Biochemist: The target is an NmrA family NAD(P)-binding protein from Alphaproteobacteria.

Target sequence: MWHSETQELLKESGLDWTFVQPTYFMQNLLWHAESIARDSVYHDDLGGPVAWIDARDIADVAAEALTGTGHEGKAYGLTGPEALTGEDIAALLSEATGRTVTCAPLPPGRAKAGMIGNGMHPDVAAAMVELASIAPKGFLAGIETTVSEVLGRPARRFRDFVAENSHAFTG

Starting minibinder: EVLISSRVVYLDENPDDPDEEYLESLEDDKVAVKVDFRNGDIDIYVAKPKSDDDDEDDDEDPDFTLTKEELRDLIEDLLAAFF

Predicted complex (target, then binder):
């Protein structure tokens, strides 16, 4: 409802607009960092495969849309290059830390509390839990090539994100 | 809400629709970035004034007060609210 009204206002405004809809951000792994470092467990709050996007790629696409040409009237779904399960993420964490990191499920209520405990505004945390709720049905697993098409380079990989941030997962 | 120089970057915490008044207030040479996180999605609207062919007769300086890299950094900082 709200999205439809905003899109109608933009269409009537005479502005050149671009709509950008990303999937779940890789940076959200970081609120798990303390428990990964402490317990060697990734507590998976998604419960299904997700094509995580690096927020840096979102920012790059948005800046390109504002400063370049050819983006007017476009709606871009943004994903990373691969759909990963919680088990896949635990394997990447094990590789990056040199420890055996396992995967265990995390209920949505505890996920929200973890997000808020890490400093996220409660309204944003509620929205993130709602976004995450469709992951078990596969709705966040689709792969889009939009990042590479807009930026002329490959989308950032989760493996590289984990390696860049490996110090956060070891304490 | 967070506003940058000649660009607007903000989180919409009010579900009422301020966008009509805001969009009407944009100066011809400015851009807007709005992040809408209600309804279970994170939706990013980026908007700029249409290029006006009647106004392209002379040497036009860029209307941006920030470099593309500075704009990208500010957008990335806005996205940090979501992690």
């Amino acid at each position: 409802m709200w999205h439809s009204e905003t899109q109608e206002l933009l269409k009537e405004s005479g502005l050149d607009w671009t709509f950008v809809q990303p999937t779940y951000f890789m940076q959200n792994l970081l609120w798990h960092a303390e428990s990964i470092a402490r317990d060697s467990v990734y507590h998976d709050d998604l419960g299904g495969p997700v094509a995580w996007i690096d927020a840096r790629d979102i920012a790059d696409v948005a800046a390109e849309a504002l400063t370049g040409t050819g983006h007017e009237g476009k709606a871009y779904g943004l994903t990373g290059p691969e759909a990963l399960t919680g088990e896949d993420i635990a394997a990447l964490l094990s590789e990056a830390t040199g420890r055996t990191v396992t995967c265990a499920p995390l209920p949505p209520g505890r996920a929200k509390a973890g997000m808020i405990g890490n400093g996220m505004h409660p309204d944003v945390a509620a929205a993130m839990v709602e976004l995450a709720s469709i992951a078990p049905k596969g709705f966040l697993a689709g792969i889009e090539t939009t990042v590479s098409e807009v930026l002329g380079r490959p989308a950032r990989r989760f493996r590289d994100f984990v390696a860049e941030n490996s110090h956060a997962f070891t304490g | 809400e967070v506003l940058i120089s000649s660009r607007v970057v903000y989180l919409d915490e009010n579900p009422d629709d301020p966008d009509e008044e805001y969009l009407e207030s944009l100066e011809d040479d400015k851009v807007a970035v709005k992040v809408d996180f209600r309804n279970g999605d994170i939706d990013i609207y980026v908007a700029k004034p249409k290029s006006d062919d009647d106004d392209e007769d002379d040497d036009e300086d860029p209307d941006f007060t920030l470099t593309k890299e500075e704009l990208r950094d500010l957008i990335e900082d806005l996205l940090a609210a979501f992690f």

Structural biologist: All structures and binding outcomes here are computed predictions, not measurements.

Biochemist: The binder's E20, in helix 1, touches the target's L9. Its V46, in strand 2, pairs backbones with target T18 and contacts L66. Does E20P/V46L reduce predicted binding?

Structural biologist: No, it increases it, and this becomes the working design. P20 makes no steady contact, while L46 keeps the pairing and also reaches target A62. Leucine may fill that hydrophobic space better, though the two substitutions aren't tested separately.

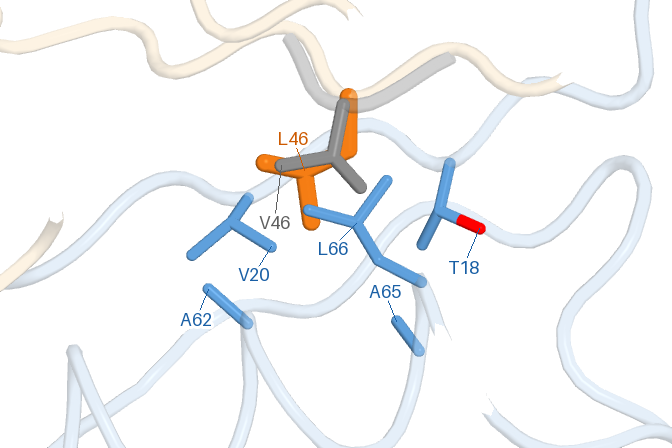
V46L beside target T18, A62 and L66, with the old side chain gray, the new one orange and target residues blue. Throughout, dashed lines are the polar contacts of just the one model drawn; the text counts only contacts that most of the models share.

Biochemist: Binder L23 rests against target L9 and L10, loop residue R38 grazes H3 and E130, and L46 sits as just described. Would L23E/R38W/L46T be an upgrade?

Structural biologist: No, a large predicted downgrade, with no reliable placement of the binder. Making two hydrophobic contact residues charged or polar could explain it, but so could the bulky tryptophan.

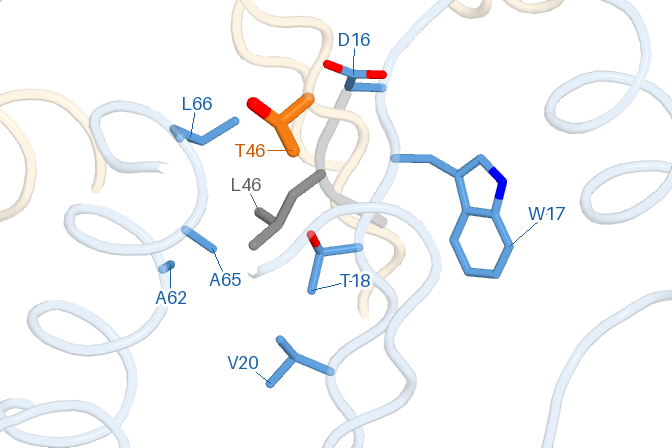
L46T, overlaid on the earlier design's pose, near target T18, A62 and L66.

Biochemist: In a binder loop, F37 contacts target V124 and A127, and G40 skims E130 and L131. Is F37I/G40M predicted to bind more strongly?

Structural biologist: No, it appears comparable, so we keep the working design. I37 adds target M128, and M40 meets E130 and I134. A few contacts vanish elsewhere, perhaps offsetting those gains.

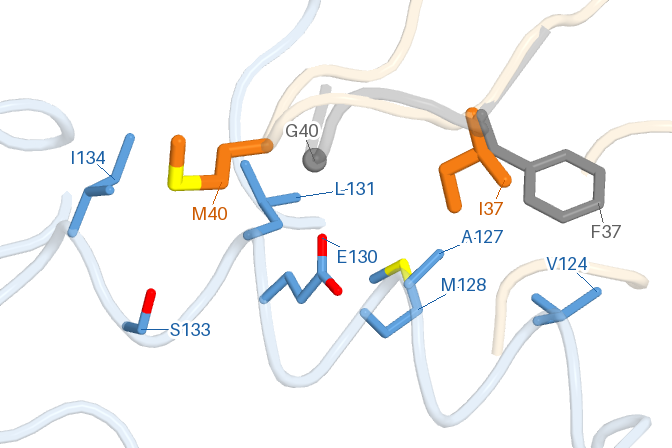
F37I/G40M near target V124, A127, M128, E130 and I134.

Biochemist: Binder L79, in helix 2, nestles against target F25, I58 and A59, while R38 is peripheral. Does R38T/L79M enhance binding?

Structural biologist: No, predicted binding falls sharply. T38 has no stable contact. M79 trades target A59 for A55, and binder F82 loses target F25. Leucine's shape may suit this hydrophobic patch better, though R38T could contribute.

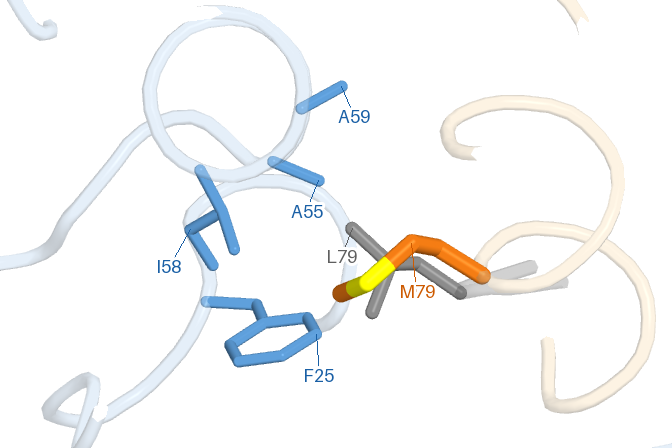
L79M among target F25, A55, I58 and A59.

Biochemist: Binder F37 touches target V124 and A127, D41 lies against Q21, and K50 contacts G14 and L15 and forms a salt bridge with D16. Does F37L/D41R/K50R reduce binding?

Structural biologist: No, predicted binding increases, and all three carry forward. R41 hydrogen-bonds to target Q21 and the backbone of P22. L37 retains only A127, and R50 keeps the salt bridge but loses L15. Arginine's reach and hydrogen-bond donors at 41 are a plausible reason, though the credit can't be separated.

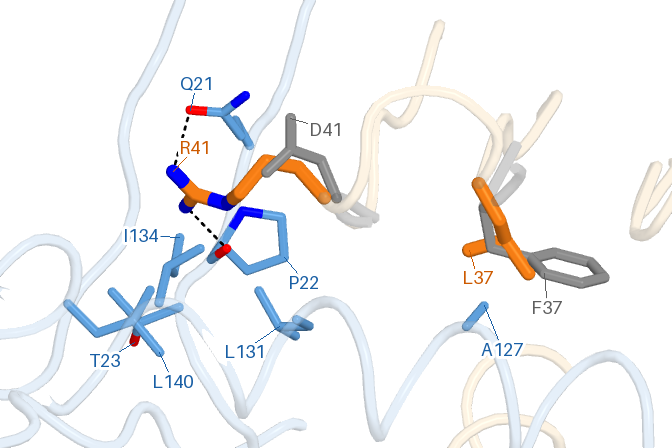
D41R and F37L near target Q21, P22 and A127.

Biochemist: Binder Y45, in strand 2, lies on target L10 and F19, and L71, in helix 2, on L66. Suppose someone swapped in Y45L/L71V. Would that be an upgrade?

Structural biologist: No, a predicted downgrade. L45 adds target W2 and W17, and V71 adds A63 and T67, but binder R41 loses its hold on Q21 and P22. Those hydrogen bonds may matter more than the extra packing.

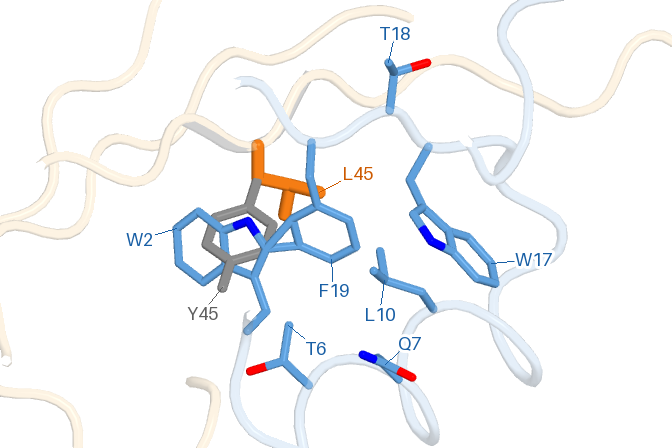
Y45L near target W2, L10, W17 and F19.

Biochemist: Binder K48 pairs backbones with target D16, touches L66, hydrogen-bonds to the A65 and G68 backbones and forms a salt bridge with E72. Is Y45L/K48R predicted to bind more strongly?

Structural biologist: No, it appears comparable and isn't adopted. L45 covers the same target residues as tyrosine. R48 preserves the pairing and salt bridge, and bonds to the L66 and G68 backbones. Both seem adequate replacements, which points toward L71V in the previous variant.

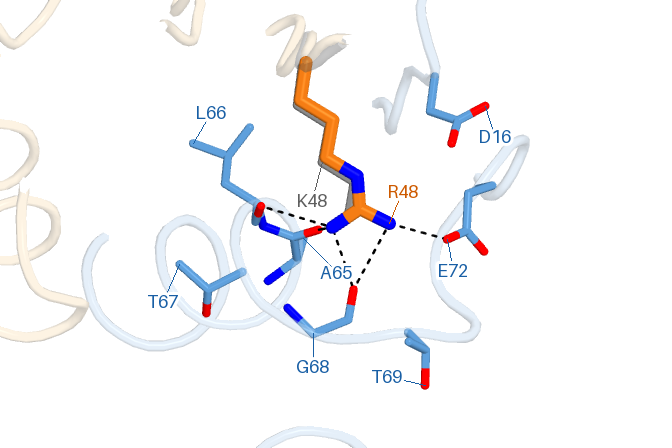
K48R near target D16, L66, G68 and E72.

Biochemist: Binder R38 now has no steady partner, and G40 only brushes target E130 and L131. Does R38I/G40A enhance binding?

Structural biologist: No, it reduces predicted binding. I38 finds no partner either, and A40 meets target E130 and I134, but binder R41 lets go of Q21 and P22. The loop may shift. Since methionine was tolerated at 40 in another variant, size alone is an unlikely cause.

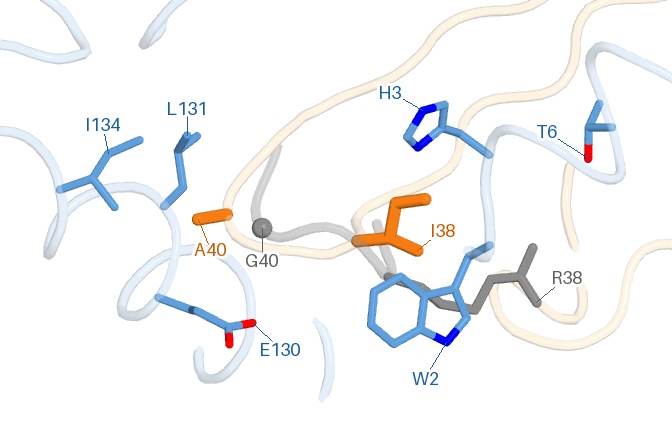
G40A and R38I near target H3, E130, L131 and I134.

Biochemist: Binder L46 contacts target T18, A62 and L66. R72 touches A59 and A63 and forms a salt bridge with D60, while L79 meets F25, A55, I58 and A59. Does L46E/R72K/L79I reduce binding?

Structural biologist: Yes, predicted binding drops steeply, and no trustworthy pose emerges. Burying glutamate at 46 is probably costly, and isoleucine may fit poorly at 79, but neither is isolated.

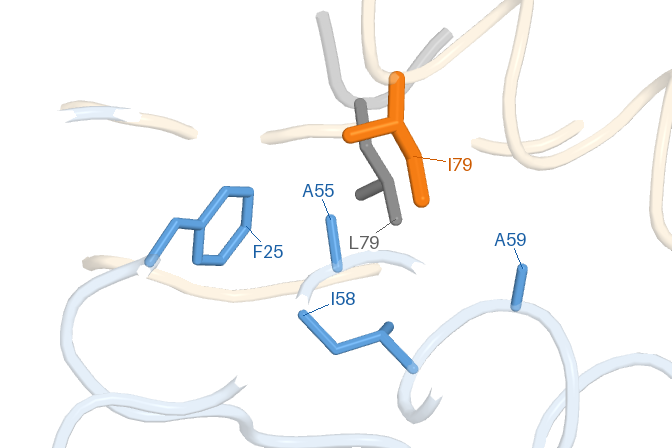
L79I with target F25, A55, I58 and A59.

Biochemist: Take binder Y45 again, on target L10 and F19, and R72, bridging to D60. Would Y45L/R72K be an upgrade?

Structural biologist: No, more of a wash in the prediction, so the working design stands. L45 touches target T6 and L10. K72 contacts D60 and A63 without the salt bridge, so that bridge seems dispensable. The previous collapse more likely came from 46 or 79.

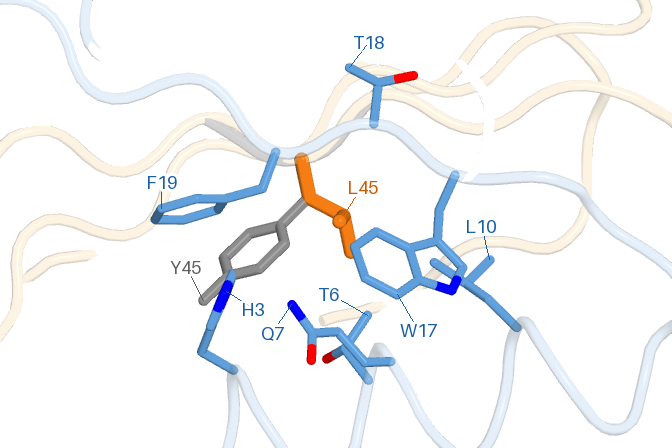
Y45L near target T6, L10 and F19.

Biochemist: Binder V33, in strand 1, only just reaches target L66, and L79 occupies the patch by F25. Is V33D/L79V predicted to bind more strongly?

Structural biologist: No, it appears to bind far more weakly, with no dependable pose. Valine may underfill the patch, and aspartate may disturb the binder's own fold. Every variant replacing L79 has fared badly, though always with other substitutions.

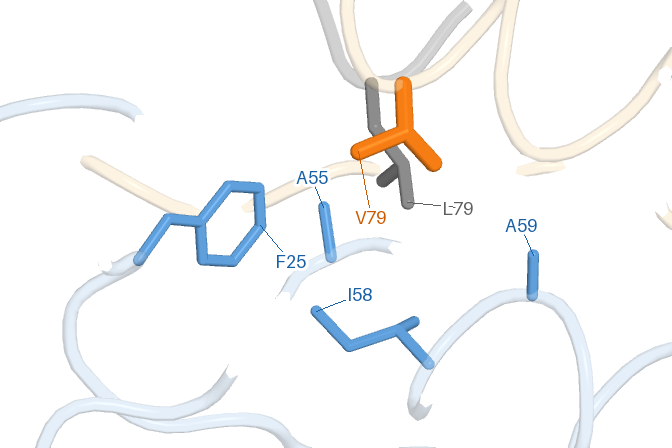
L79V with target F25, A55, I58 and A59.

Biochemist: Binder I42, in a loop, contacts target P22, F25, M128 and L131. Y45 covers L10 and F19, and R50 bridges to D16. Does I42L/Y45M/R50M enhance binding?

Structural biologist: No, predicted binding declines. L42 loses target M128 and L131, M45 settles on T6, Q7 and F19, and uncharged M50 can't form the salt bridge. Binder R41 loses its hydrogen bonds too. Any of these could contribute.

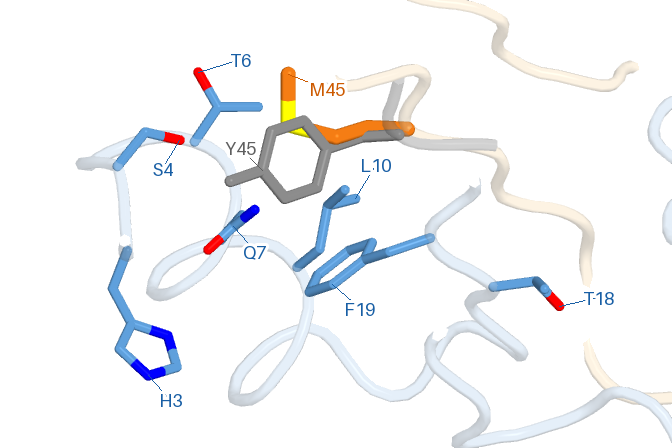
Y45M near target T6, Q7, L10 and F19.

Biochemist: Binder V31, in a loop, touches target L66, and K48 makes its polar contacts with A65, G68 and E72. Does V31T/K48L reduce binding?

Structural biologist: Yes, by a large predicted margin. T31 hardly reaches target L66. L48 keeps the D16 backbone pairing but loses the salt bridge and the bonds to A65 and G68. With arginine tolerated, 48 probably needs a positive hydrogen-bond donor, though V31T may share the blame.

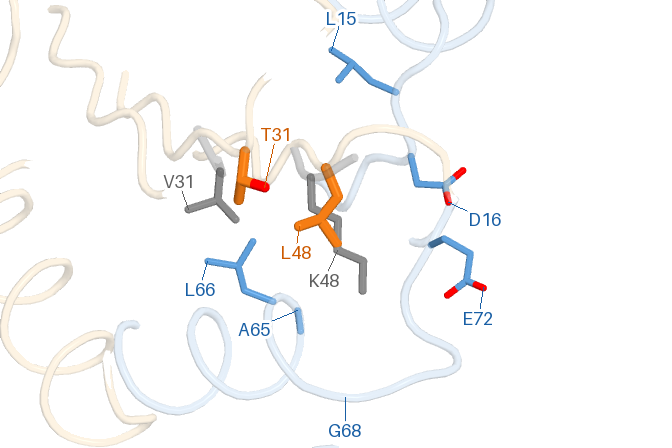
K48L and V31T near target D16, L66, G68 and E72.

Biochemist: Binder D17 has no lasting target contact, and I75, in helix 2, sits against target A59 and A62. Would D17S/I75Y be an upgrade?

Structural biologist: No, a major predicted downgrade. S17 stays out of contact, Y75 retains only target A59, and binder L46 no longer packs against T18. Tyrosine is probably too bulky against these alanines.

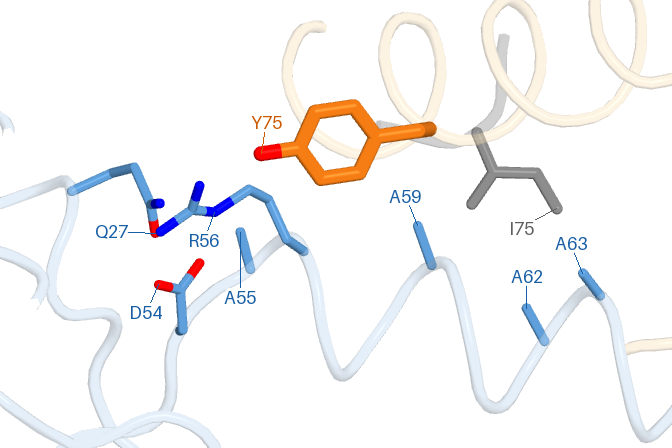
I75Y near target A59, A62 and A63.

Biochemist: The binder's C-terminal F83 contacts target F25, Q27, N28 and A55, and its backbone bonds to N118. Y45 and K48 sit as before. Is Y45L/K48R/F83Q predicted to bind more strongly?

Structural biologist: No, it appears to bind more weakly. L45 touches target W2 and L10, and R48 bridges to both D16 and E72, but Q83 keeps only F25 and Q27. Since Y45L/K48R alone was neutral, F83Q is the likely cause, presumably through lost aromatic packing.

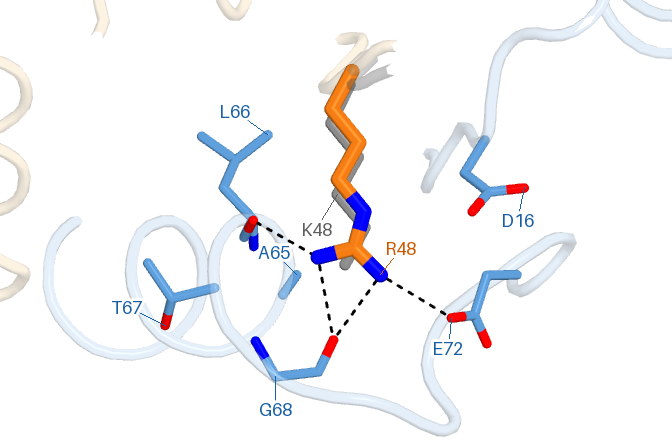
K48R beside target D16, L66, G68 and E72.

Biochemist: In binder helix 2, K68 bridges to target E64 and touches T67, while E76 grazes R56 and A59. F83 lies by F25. Does K68A/E76L/F83Q enhance binding?

Structural biologist: No, it reduces predicted binding. L76 gains packing on target A55, R56 and A59, but A68 gives up the salt bridge. Q83 again loses N28 and A55, despite a new backbone bond to W31, and binder F82 loses its bond to N28. That fits a preference for phenylalanine at 83.

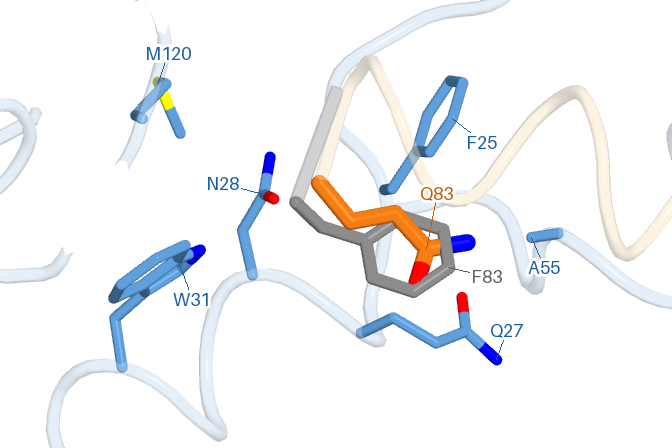
F83Q near target F25, Q27, N28, W31 and A55.

Biochemist: Binder D36 has no steady partner, N39 brushes target H3, and R72 lies across A59, D60 and A63. Does D36Y/N39K/R72Y reduce binding?

Structural biologist: Yes, predicted binding falls heavily. Y36 finds no partner, K39 skims target E130, and Y72 touches R56, A59 and D60 without a salt bridge. Lysine lost that bridge harmlessly, so the contacts don't fully explain this. Tyrosine's bulk or a disturbed loop might.

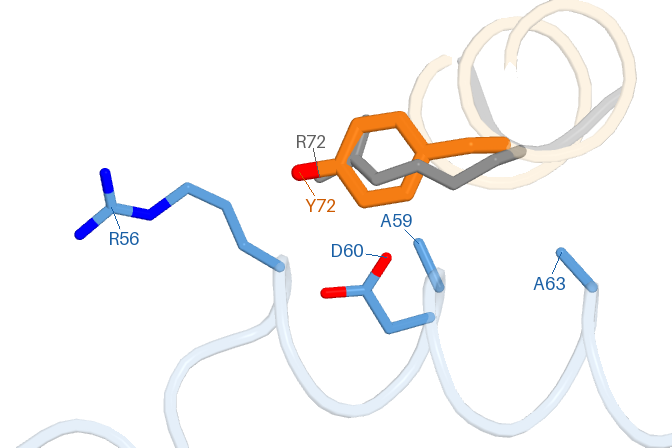
R72Y near target R56, A59, D60 and A63.

Biochemist: Which design comes out best?

Structural biologist: The working design carrying E20P/F37L/D41R/V46L/K50R. It has a confidently modelled interface and is predicted to bind better than the start.

Final sequence: EVLISSRVVYLDENPDDPDPEYLESLEDDKVAVKVDLRNGRIDIYLAKPRSDDDDEDDDEDPDFTLTKEELRDLIEDLLAAFF

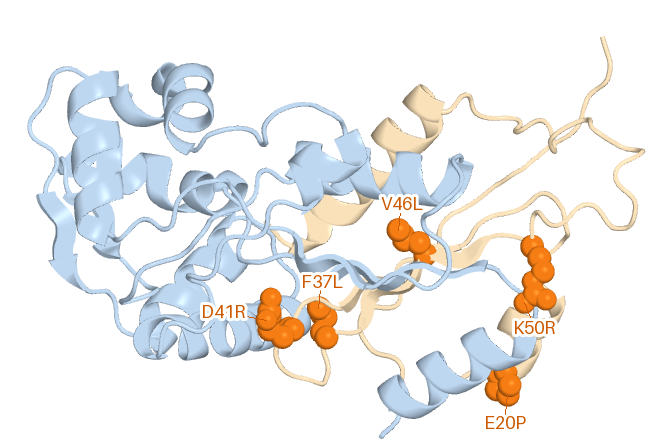
The final complex, with the target pale blue, the binder pale orange and side chains that differ from the start as orange spheres.

Biochemist: What does this target want from a binder?

Structural biologist: The predictions favor a strand whose residues 44, 46 and 48 pair with the backbone of target V20, T18 and D16. Along it they favor leucine at 46, tyrosine or leucine at 45, and lysine or arginine at 48, facing target E72. Just before it, binder R41 bonds to target Q21 and P22, and I42 reaches F25 and M128. Just after it, a positive residue at 50 meets target D16.

On helix 2 and its end, they favor I75 against the target's alanines, with L79, F82 and F83 around target F25. Position 72 accepts arginine or lysine.

Most substitutions came in groups, so the cautions are inferences: avoid polar residues at 46 and 83, an uncharged 48, bulky rings at 72 and 75, replacing L79, and changes that dislodge R41.